The target is the S-adenosylmethionine decarboxylase proenzyme from Betaproteobacteria, the precursor of an enzyme in polyamine synthesis. The binding site is a face of β-sheet, with aromatic, small and charged side chains, bordered by loops.

Target sequence: MKGLHIIADLYGCRNSEMLTSSGKLREACVAACKDVGLTVLGDHFYQFDGLDATQLGGATGAVVFAESHLAIHTWPERSGATLDVYVCNVTSDNSAKAEKLYSVLSAHLQPSDSLVERVWRGRDLPVKKKRLAAVK

The binder is a 91-residue helical miniprotein that meets this site mainly through its second and third helices.

Starting sequence: NKNRLVTLEELERFKREIARILDELRADPDYDPASPTYVRQLALYNLAEKMIEGHQTYAGTGALERNKEEFREFYDEAEEAIAEYERRKAQ

The two are predicted to dock like this:
């Protein structure tokens, strides 16, 4: 399959409200997909309780859009998140949309550090290749 | 038992089963990667990875039991998606 997969681990995320609410996380993810020009087909989000039963935990979710999807999990206990953005490039090049989507979502979470990997799929994908955004 | 905690092994099994379904869908020369079936299976695969991370993180804490309904909701969704694919394939 032709496409781009952005795999990100985010650390020191300062937006604690976004980390603890599946509703706010869902709204941000869906809005970002629409803003970058992806056609949202649906979403699935789950709200977790935290390690302390009196506090909300993180959320796990996916947004499904035409030829693509994203998945995210937030860890307020660690001030962190994991984010996966996939786009298929079968009918058009969606790599710029994937990069913009990642940038918008990362900005919402306000990480202090990140480890980002990009995996390009297929033999006739774009010639431009990005280095990892962060190192140890 | 719908009230029992979903196990890590069950989540890993769903991840493997969905991966096989994705491979079968990709091998079909007429299959559209934007199809609802493919998109649903791909989303569930990535959700399974996140659920496994959650299960591992909460292991040995009270949070695992407190979140058993969320794991069950995912389990039911994944099971239904796999079953639907298998029924359609058998036709």
């Amino acid at each position: 399959m032709k496409g781009l997969h952005i795999i990100a681990d985010l650390y020191g995320c300062r937006n604690s409200e976004m980390l603890t609410s599946s509703g706010k996380l869902r709204e941000a993810c869906v809005a970002a997909c629409k803003d970058v020009g992806l056609t949202v087909l649906g979403d699935h989000f789950y709200q977790f309780d935290g390690l302390d039963a009196t506090q909300l935990g993180g959320a796990t979710g996916a947004v499904v859009f035409a030829e693509s999807h994203l998945a995210i999990h937030t860890w307020p206990e660690r001030s962190g998140a994991t984010l996966d953005v996939y786009v298929c490039n079968v009918t058009s090049d969606n790599s710029a949309k994937a990069e913009k989507l990642y940038s918008v979502l990362s900005a919402h979470l306000q990480p202090s550090d990140s480890l980002v990997e990009r995996v390009w799929r297929g033999r006739d994908l774009p010639v431009k290749k990005k280095r990892l955004a962060a190192v140890k | 038992n719908k009230n029992r905690l979903v196990t890590l092994e069950e989540l890993e099994r769903f991840k493997r089963e969905i991966a096989r379904i994705l491979d079968e869908l990709r091998a079909d020369p007429d299959y559209d990667p934007a199809s609802p079936t493919y998109v649903r299976q791909l989303a569930l695969y990535n959700l399974a990875e996140k659920m496994i991370e959650g299960h591992q993180t909460y292991a040995g804490t009270g949070a695992l039991e407190r979140n058993k309904e969320e794991f069950r909701e995912f389990y039911d969704e994944a099971e239904e998606a796999i079953a639907e694919y298998e029924r359609r394939k058998a036709q």

All structures and changes in binding described here come from computation, not experiment. Each candidate makes one or two swaps in the best design so far, called the reference, and is compared with it.

## Candidate 1: L47E and E77Y

The binder's Leu47, in helix 2, rests on target Gly61 and Ala62, while its Glu77, in helix 3, grazes target His44 and Tyr46. Swapping both brings a large predicted loss, and the binder cannot be placed reliably. Burying a charge where leucine meets the sheet is a plausible cause, though the tyrosine may contribute.

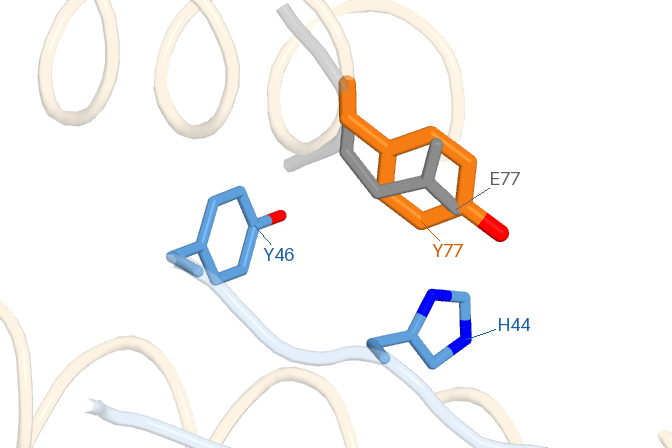
E77Y laid onto the reference pose near target His44 and Tyr46, with the old side chain gray, the new one orange and target residues blue. Each close-up shows one of several predicted models, with close polar atoms joined by dashes; only those that persist from model to model count as bonds in the text.

## Candidate 2: K50G

Lys50, in binder helix 2, lies against target Thr60, Ala71, Ile72 and His73, hydrogen-bonds to Thr82 and forms a salt bridge with Asp84. Replacing it with glycine is predicted to improve binding greatly, and this becomes the reference.

Gly50 only skims target Phe48, Thr60, His73 and Trp75, while binder Tyr58 gains a hydrogen bond to target Glu77. Glycine usually costs a helix some stability, but here it may let the helix settle against the sheet.

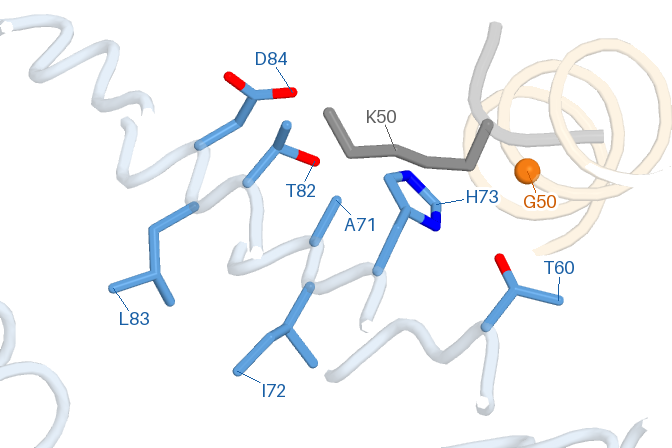
K50G with target Thr60, His73, Thr82, Asp84 and their neighbors.

## Candidate 3: T57S

The binder's Thr57, late in helix 2, lightly touches target Leu51, Trp75 and Arg78. With serine, predicted affinity is lower. Only the faint Leu51 contact survives, and binder Tyr58 trades its hydrogen bond to target Glu77 for one to the Asp49 backbone. Threonine's methyl group may help fill this corner.

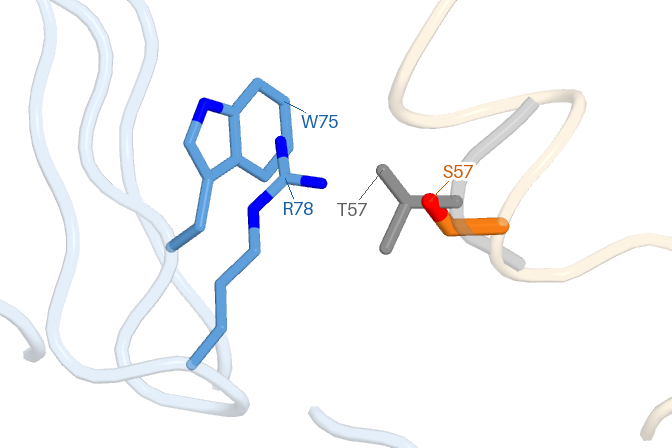
T57S beside target Trp75 and Arg78.

## Candidate 4: G50L

Leucine replaces binder Gly50, which sits just within reach of target Phe48, Thr60, His73 and Trp75. The candidate underperforms in silico by a wide margin. Leu50 presses against target Thr60, Ile72 and His73, but the salt bridge from binder Glu53 to target Arg78 disappears. The added bulk probably props the helix away from the sheet.

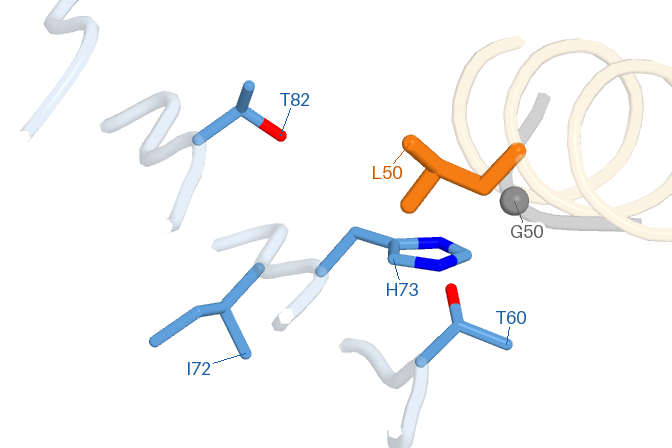
G50L with target Thr60, Ile72, His73 and Thr82.

## Candidate 5: G54M and R66L

Binder Gly54, in helix 2, brushes target Phe48 and Trp75. Arg66, in helix 3, hydrogen-bonds to the backbone of target Gly50 and Leu51 and leans on Ala53. Together the swaps are predicted to destabilize the complex severely, and no dependable pose emerges. Methionine may not fit between the aromatic rings, and leucine's side chain cannot donate hydrogen bonds, so either could be responsible.

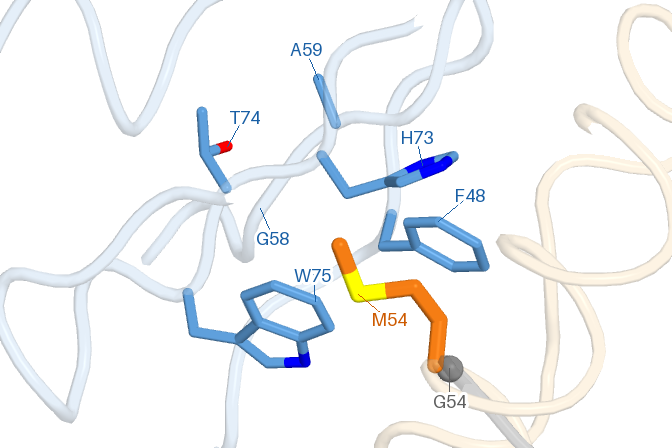
G54M among target residues including Phe48, His73 and Trp75.

## Candidate 6: M51L and N67R

Met51, in binder helix 2, contacts target Tyr46 and Phe48. Asn67, in helix 3, sits against target Phe48 and Asp49 and hydrogen-bonds to the latter's backbone. The result is a steep predicted loss, with the binder's placement uncertain. Branched leucine may fit the rings less well than flexible methionine, and arginine may be too long to reproduce asparagine's bond.

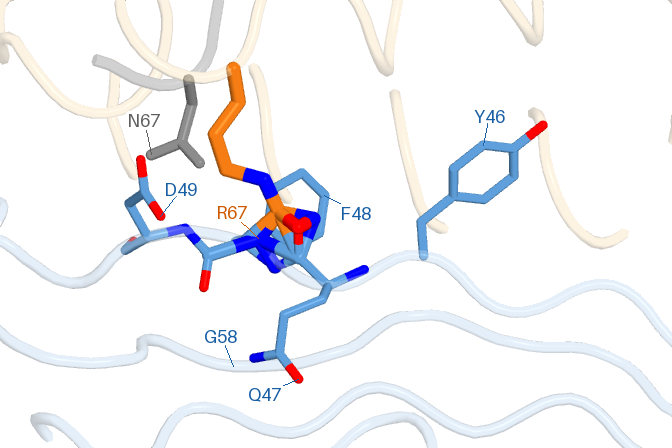
N67R near target Tyr46, Gln47, Phe48 and Asp49.

## Candidate 7: L22F and E73F

The binder's Leu22, in helix 1, has no consistent target contact, and its Glu73, in helix 3, only grazes target Tyr46. With phenylalanine at both, predicted affinity is far lower and no convincing pose is found. The contacts do not explain this, although the larger rings might disturb the binder's own fold.

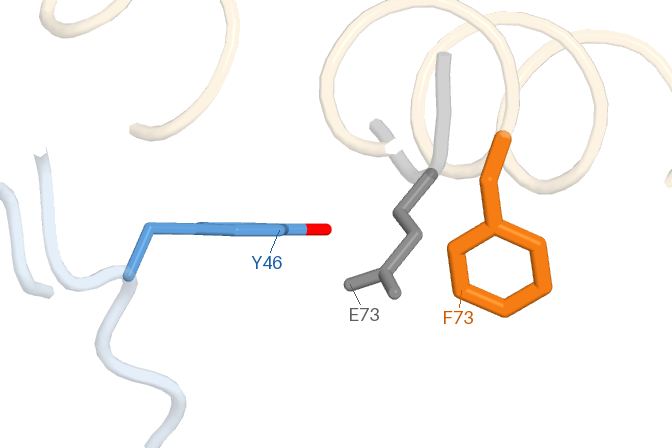
E73F laid onto the reference pose beside target Tyr46.

## Candidate 8: E49S

Glu49, in binder helix 2, holds its negative charge near that of target Asp84. Serine leaves predicted binding essentially unchanged, and the swap is not kept. Ser49 brushes target His73, while binder Tyr58 loses its hydrogen bond to target Glu77. Either the repulsion costs little or its relief is offset elsewhere.

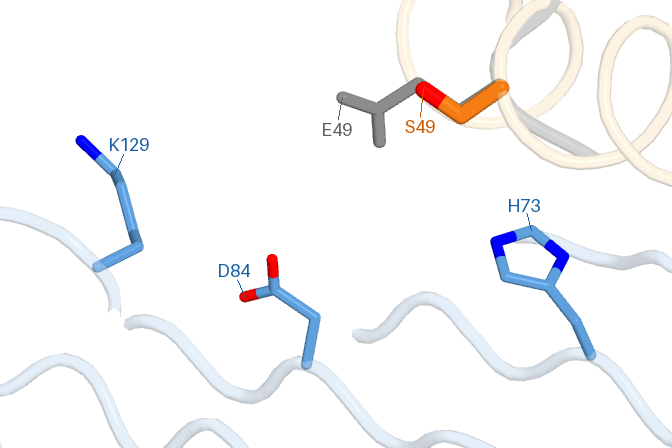
E49S with target His73, Asp84 and Lys129.

## Candidate 9: L42F and T61I

Binder Leu42, in helix 2, nestles against target Val64 and His69, and Thr61, in the following loop, touches target Leu51. This pair is predicted to impair binding substantially.

Phe42 keeps only His69, while Ile61 reaches target Leu51 and Glu77. Binder Tyr58 gains a bond to the target's Gly58 backbone and Arg66 meets target Asp52, but binder Tyr58 and Ala63 both lose hold of Leu51. Loosening that hydrophobic cluster may outweigh the additions.

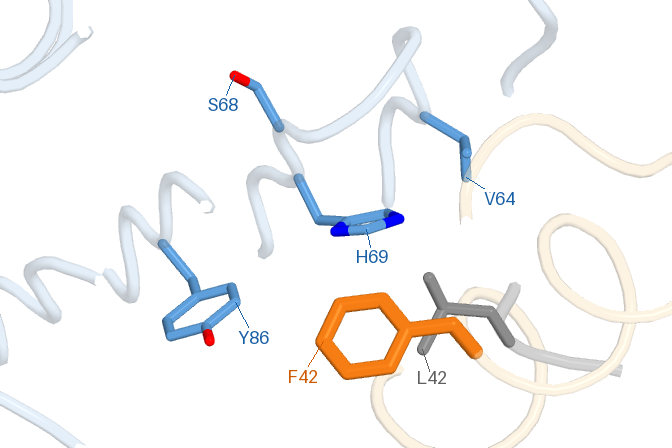
L42F with target Val64, Ser68, His69 and Tyr86.

## Candidate 10: Y58I and N67S

Tyr58, in binder helix 2, lies against target Phe48 and Leu51 and hydrogen-bonds to target Glu77. Binder Asn67 contacts target Phe48 and bonds to the Asp49 backbone. Shortening both, the candidate badly underperforms in silico and has no trustworthy pose. Each swap plausibly removes both a hydrogen bond and some cover for Phe48.

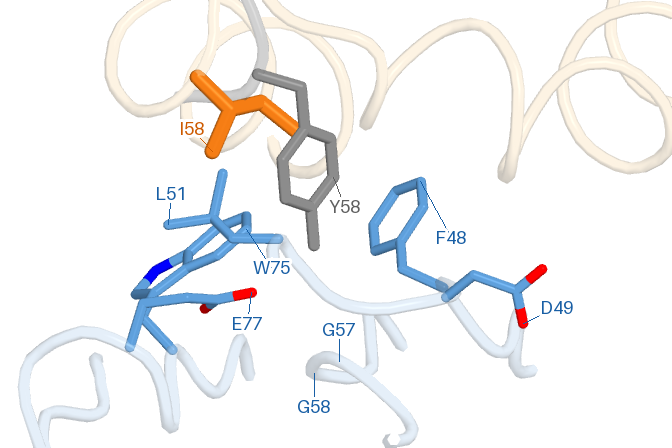
Y58I laid onto the reference pose near target Phe48, Leu51, Trp75 and Glu77.

## Candidate 11: A63F and R66H

Both binder residues face a target loop from helix 3: Ala63 touches Leu51, and Arg66 bonds to the Gly50 and Leu51 backbone while resting on Ala53. Predicted affinity falls sharply, and the binding mode is unresolved. Phenylalanine may crowd the loop, and histidine probably lacks arginine's reach.

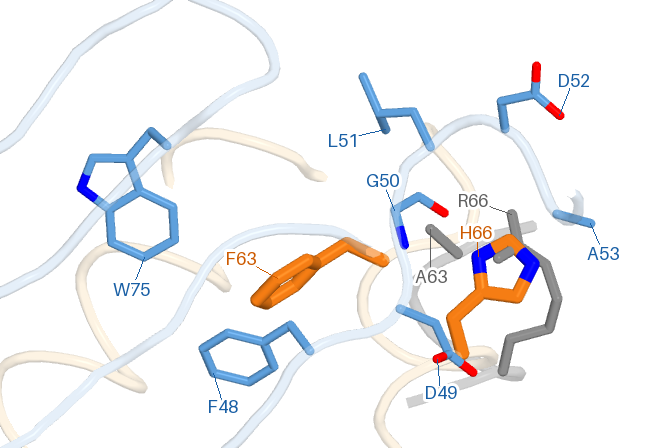
R66H and A63F laid onto the reference pose by target Gly50, Leu51, Asp52 and Ala53.

## Candidate 12: F74V

The binder's Phe74, in helix 3, sits against target Tyr46. Valine produces a large predicted loss. It still touches Tyr46, and binder Tyr31 even gains a hydrogen bond to target Arg121, so the contacts alone give no explanation. A broad ring may cover the tyrosine, or support the binder's core, better than a short branched chain.

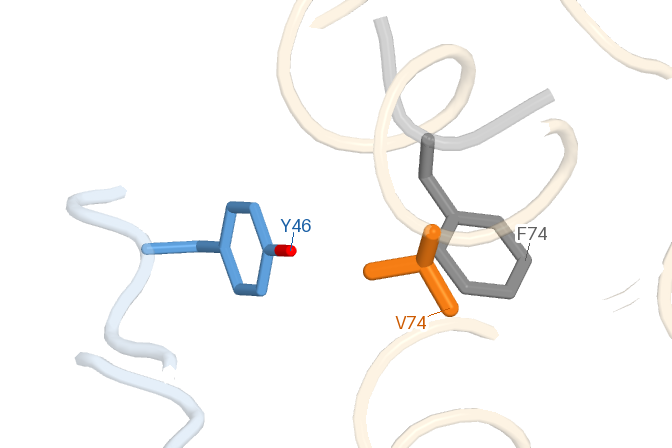
F74V next to target Tyr46.

## Candidate 13: Y58V and E77G

Binder Tyr58 spans target Phe48 and Leu51 and bonds to target Glu77. The binder's own Glu77 makes only glancing contact with target His44 and Tyr46. The swaps are predicted to destabilize the complex greatly, leaving no reliable pose. Tyr58 is again a suspect, but it is not changed alone, and glycine could also weaken helix 3.

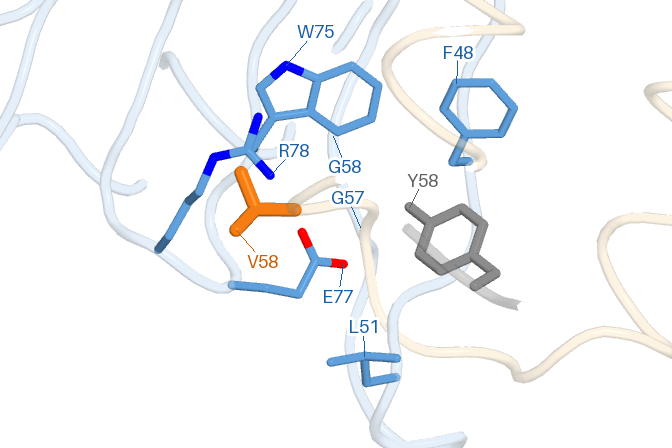
Y58V laid onto the reference pose near target Phe48, Leu51, Trp75 and Glu77.

## Candidate 14: R26K and E70V

Arg26, in binder helix 1, has no lasting target contact in the reference, while Glu70, in helix 3, lies along target Gln47 and Phe48. This candidate outperforms the reference in silico, and both swaps carry forward.

Lys26 likewise finds no steady partner, whereas Val70 settles against target Tyr46 and Phe48. A nonpolar side chain likely suits those rings better than a carboxylate, though the pair does not isolate that effect.

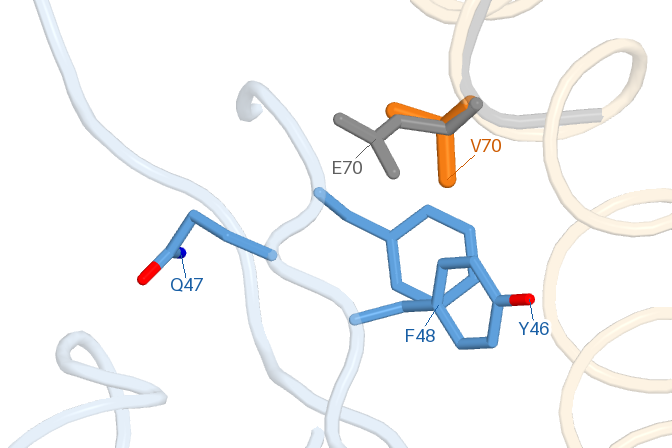
E70V with target Tyr46, Gln47 and Phe48.

## Candidate 15: E49N and N67H

Binder Glu49 sits near the like charge of target Asp84, and binder Asn67 touches target Phe48 and bonds to the Asp49 backbone. Changing both is predicted to impair binding severely.

The binder shifts, bringing Asn49 to target His44 and His67 to target Leu41 and Ala66. Binder Thr61 and Arg66 lose contacts with the target loop at Leu51 and Ala53. Since position 49 tolerates serine, losing Asn67 seems the likelier cause.

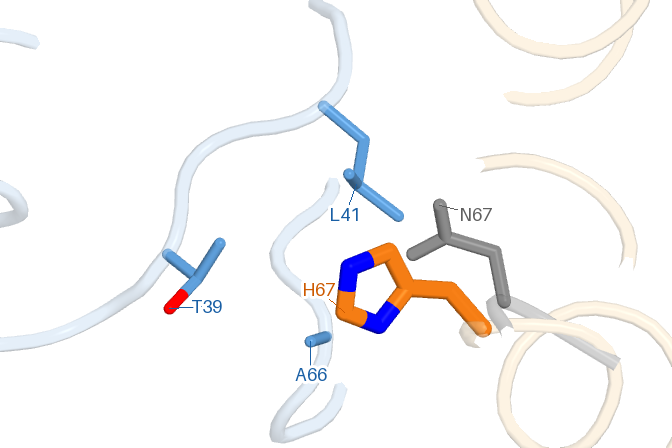
N67H, with the old binder laid onto the new pose, near target Thr39, Leu41 and Ala66.

## Candidate 16: V70S

The binder's Val70 covers part of target Tyr46 and Phe48. Serine here gives a predicted loss. It forms a hydrogen bond to the target's Gln47 backbone but gives up both rings, which suggests that nonpolar contact is worth more at this position.

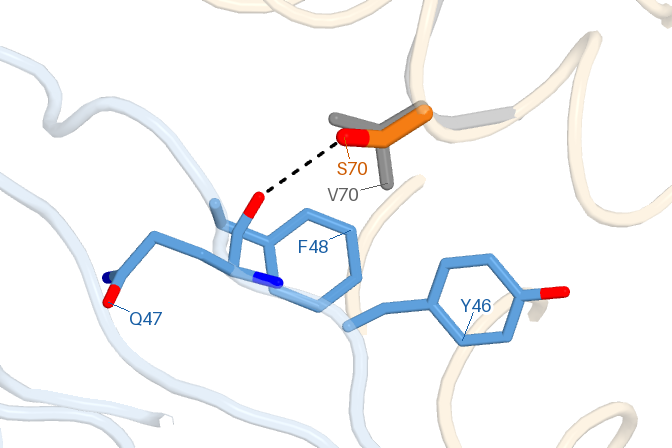
V70S with target Tyr46, Gln47 and Phe48.

## Candidate 17: G50I

Binder Gly50, in faint contact with target Phe48, Thr60, His73 and Trp75, becomes isoleucine. Predicted affinity is much lower. Ile50 meets target Thr60 and His73, and binder Thr57 now rests on Trp75. However, binder Leu42, Asn46 and Glu53 lose their respective links to target His69, Ala71 and Arg78. As with lysine and leucine, the side chain seems to act as a wedge under helix 2.

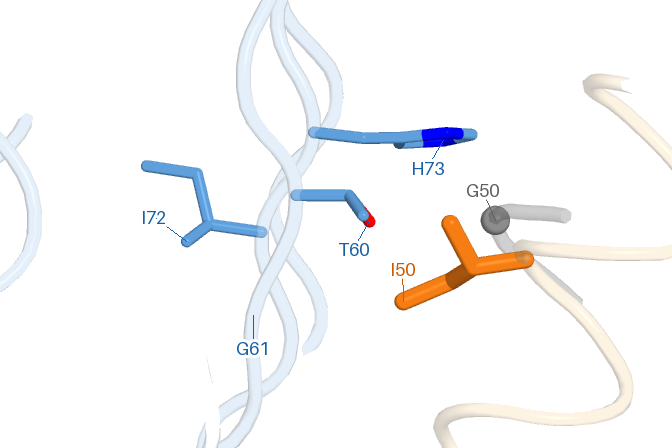
G50I with target Thr60, Gly61, Ile72 and His73.

## Candidate 18: A43I and T57F

In binder helix 2, Ala43 just reaches target Ala62 and Val64, and Thr57 hydrogen-bonds to target Arg78 in the current reference. Enlarging both is predicted to stabilize the complex, and the swaps are kept.

Ile43 lies across target Gly42, Asp43 and Val64, while Phe57 fits among target Leu51, Trp75, Glu77 and Arg78. The salt bridge from binder Glu53 to Arg78 is lost. Extra buried surface probably more than compensates, though neither swap can be credited alone.

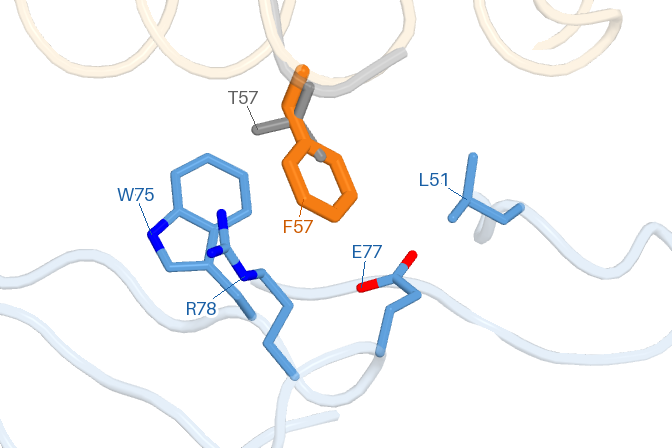
T57F with target Leu51, Trp75, Glu77 and Arg78.

## What this target wants

The best design overall is candidate 18, which carries R26K, A43I, K50G, T57F and E70V. It far outperforms the start in silico, and its interface is modelled with confidence.

Final sequence: NKNRLVTLEELERFKREIARILDELKADPDYDPASPTYVRQLILYNLAEGMIEGHQFYAGTGALERNKEVFREFYDEAEEAIAEYERRKAQ

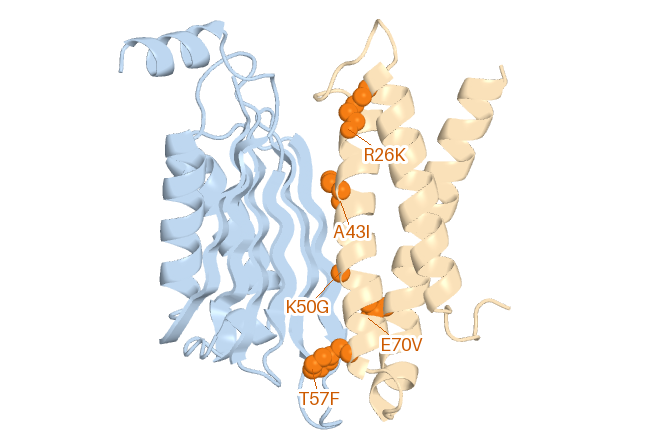
The final complex, with the target pale blue, the binder pale orange and side chains that differ from the start as orange spheres.

The predictions favor a helix 2 that lies close to the sheet, with glycine at binder position 50 well ahead of lysine, leucine or isoleucine. Along that helix, Val39, Leu42, Ile43 and Leu47 supply nonpolar contact, while position 49 accepts glutamate or serine.

They also favor hydrophobic cover for target Tyr46 and Phe48, provided by binder Met51, Tyr58, Val70, Phe71 and Phe74. Single swaps support valine over serine at 70 and phenylalanine over valine at 74. At 57, beside target Leu51 and Trp75, a larger side chain appears preferable.

Around the target's Leu51 loop, the favored designs keep compact Thr61 and Ala63, with Tyr58, Arg66 and Asn67 hydrogen-bonding to the target backbone, although that evidence comes from paired swaps. The changes to avoid, by these predictions, are adding bulk at 50, trimming side chains that cover the target's aromatic rings and, less certainly, placing a charge at 47 or giving up those backbone bonds.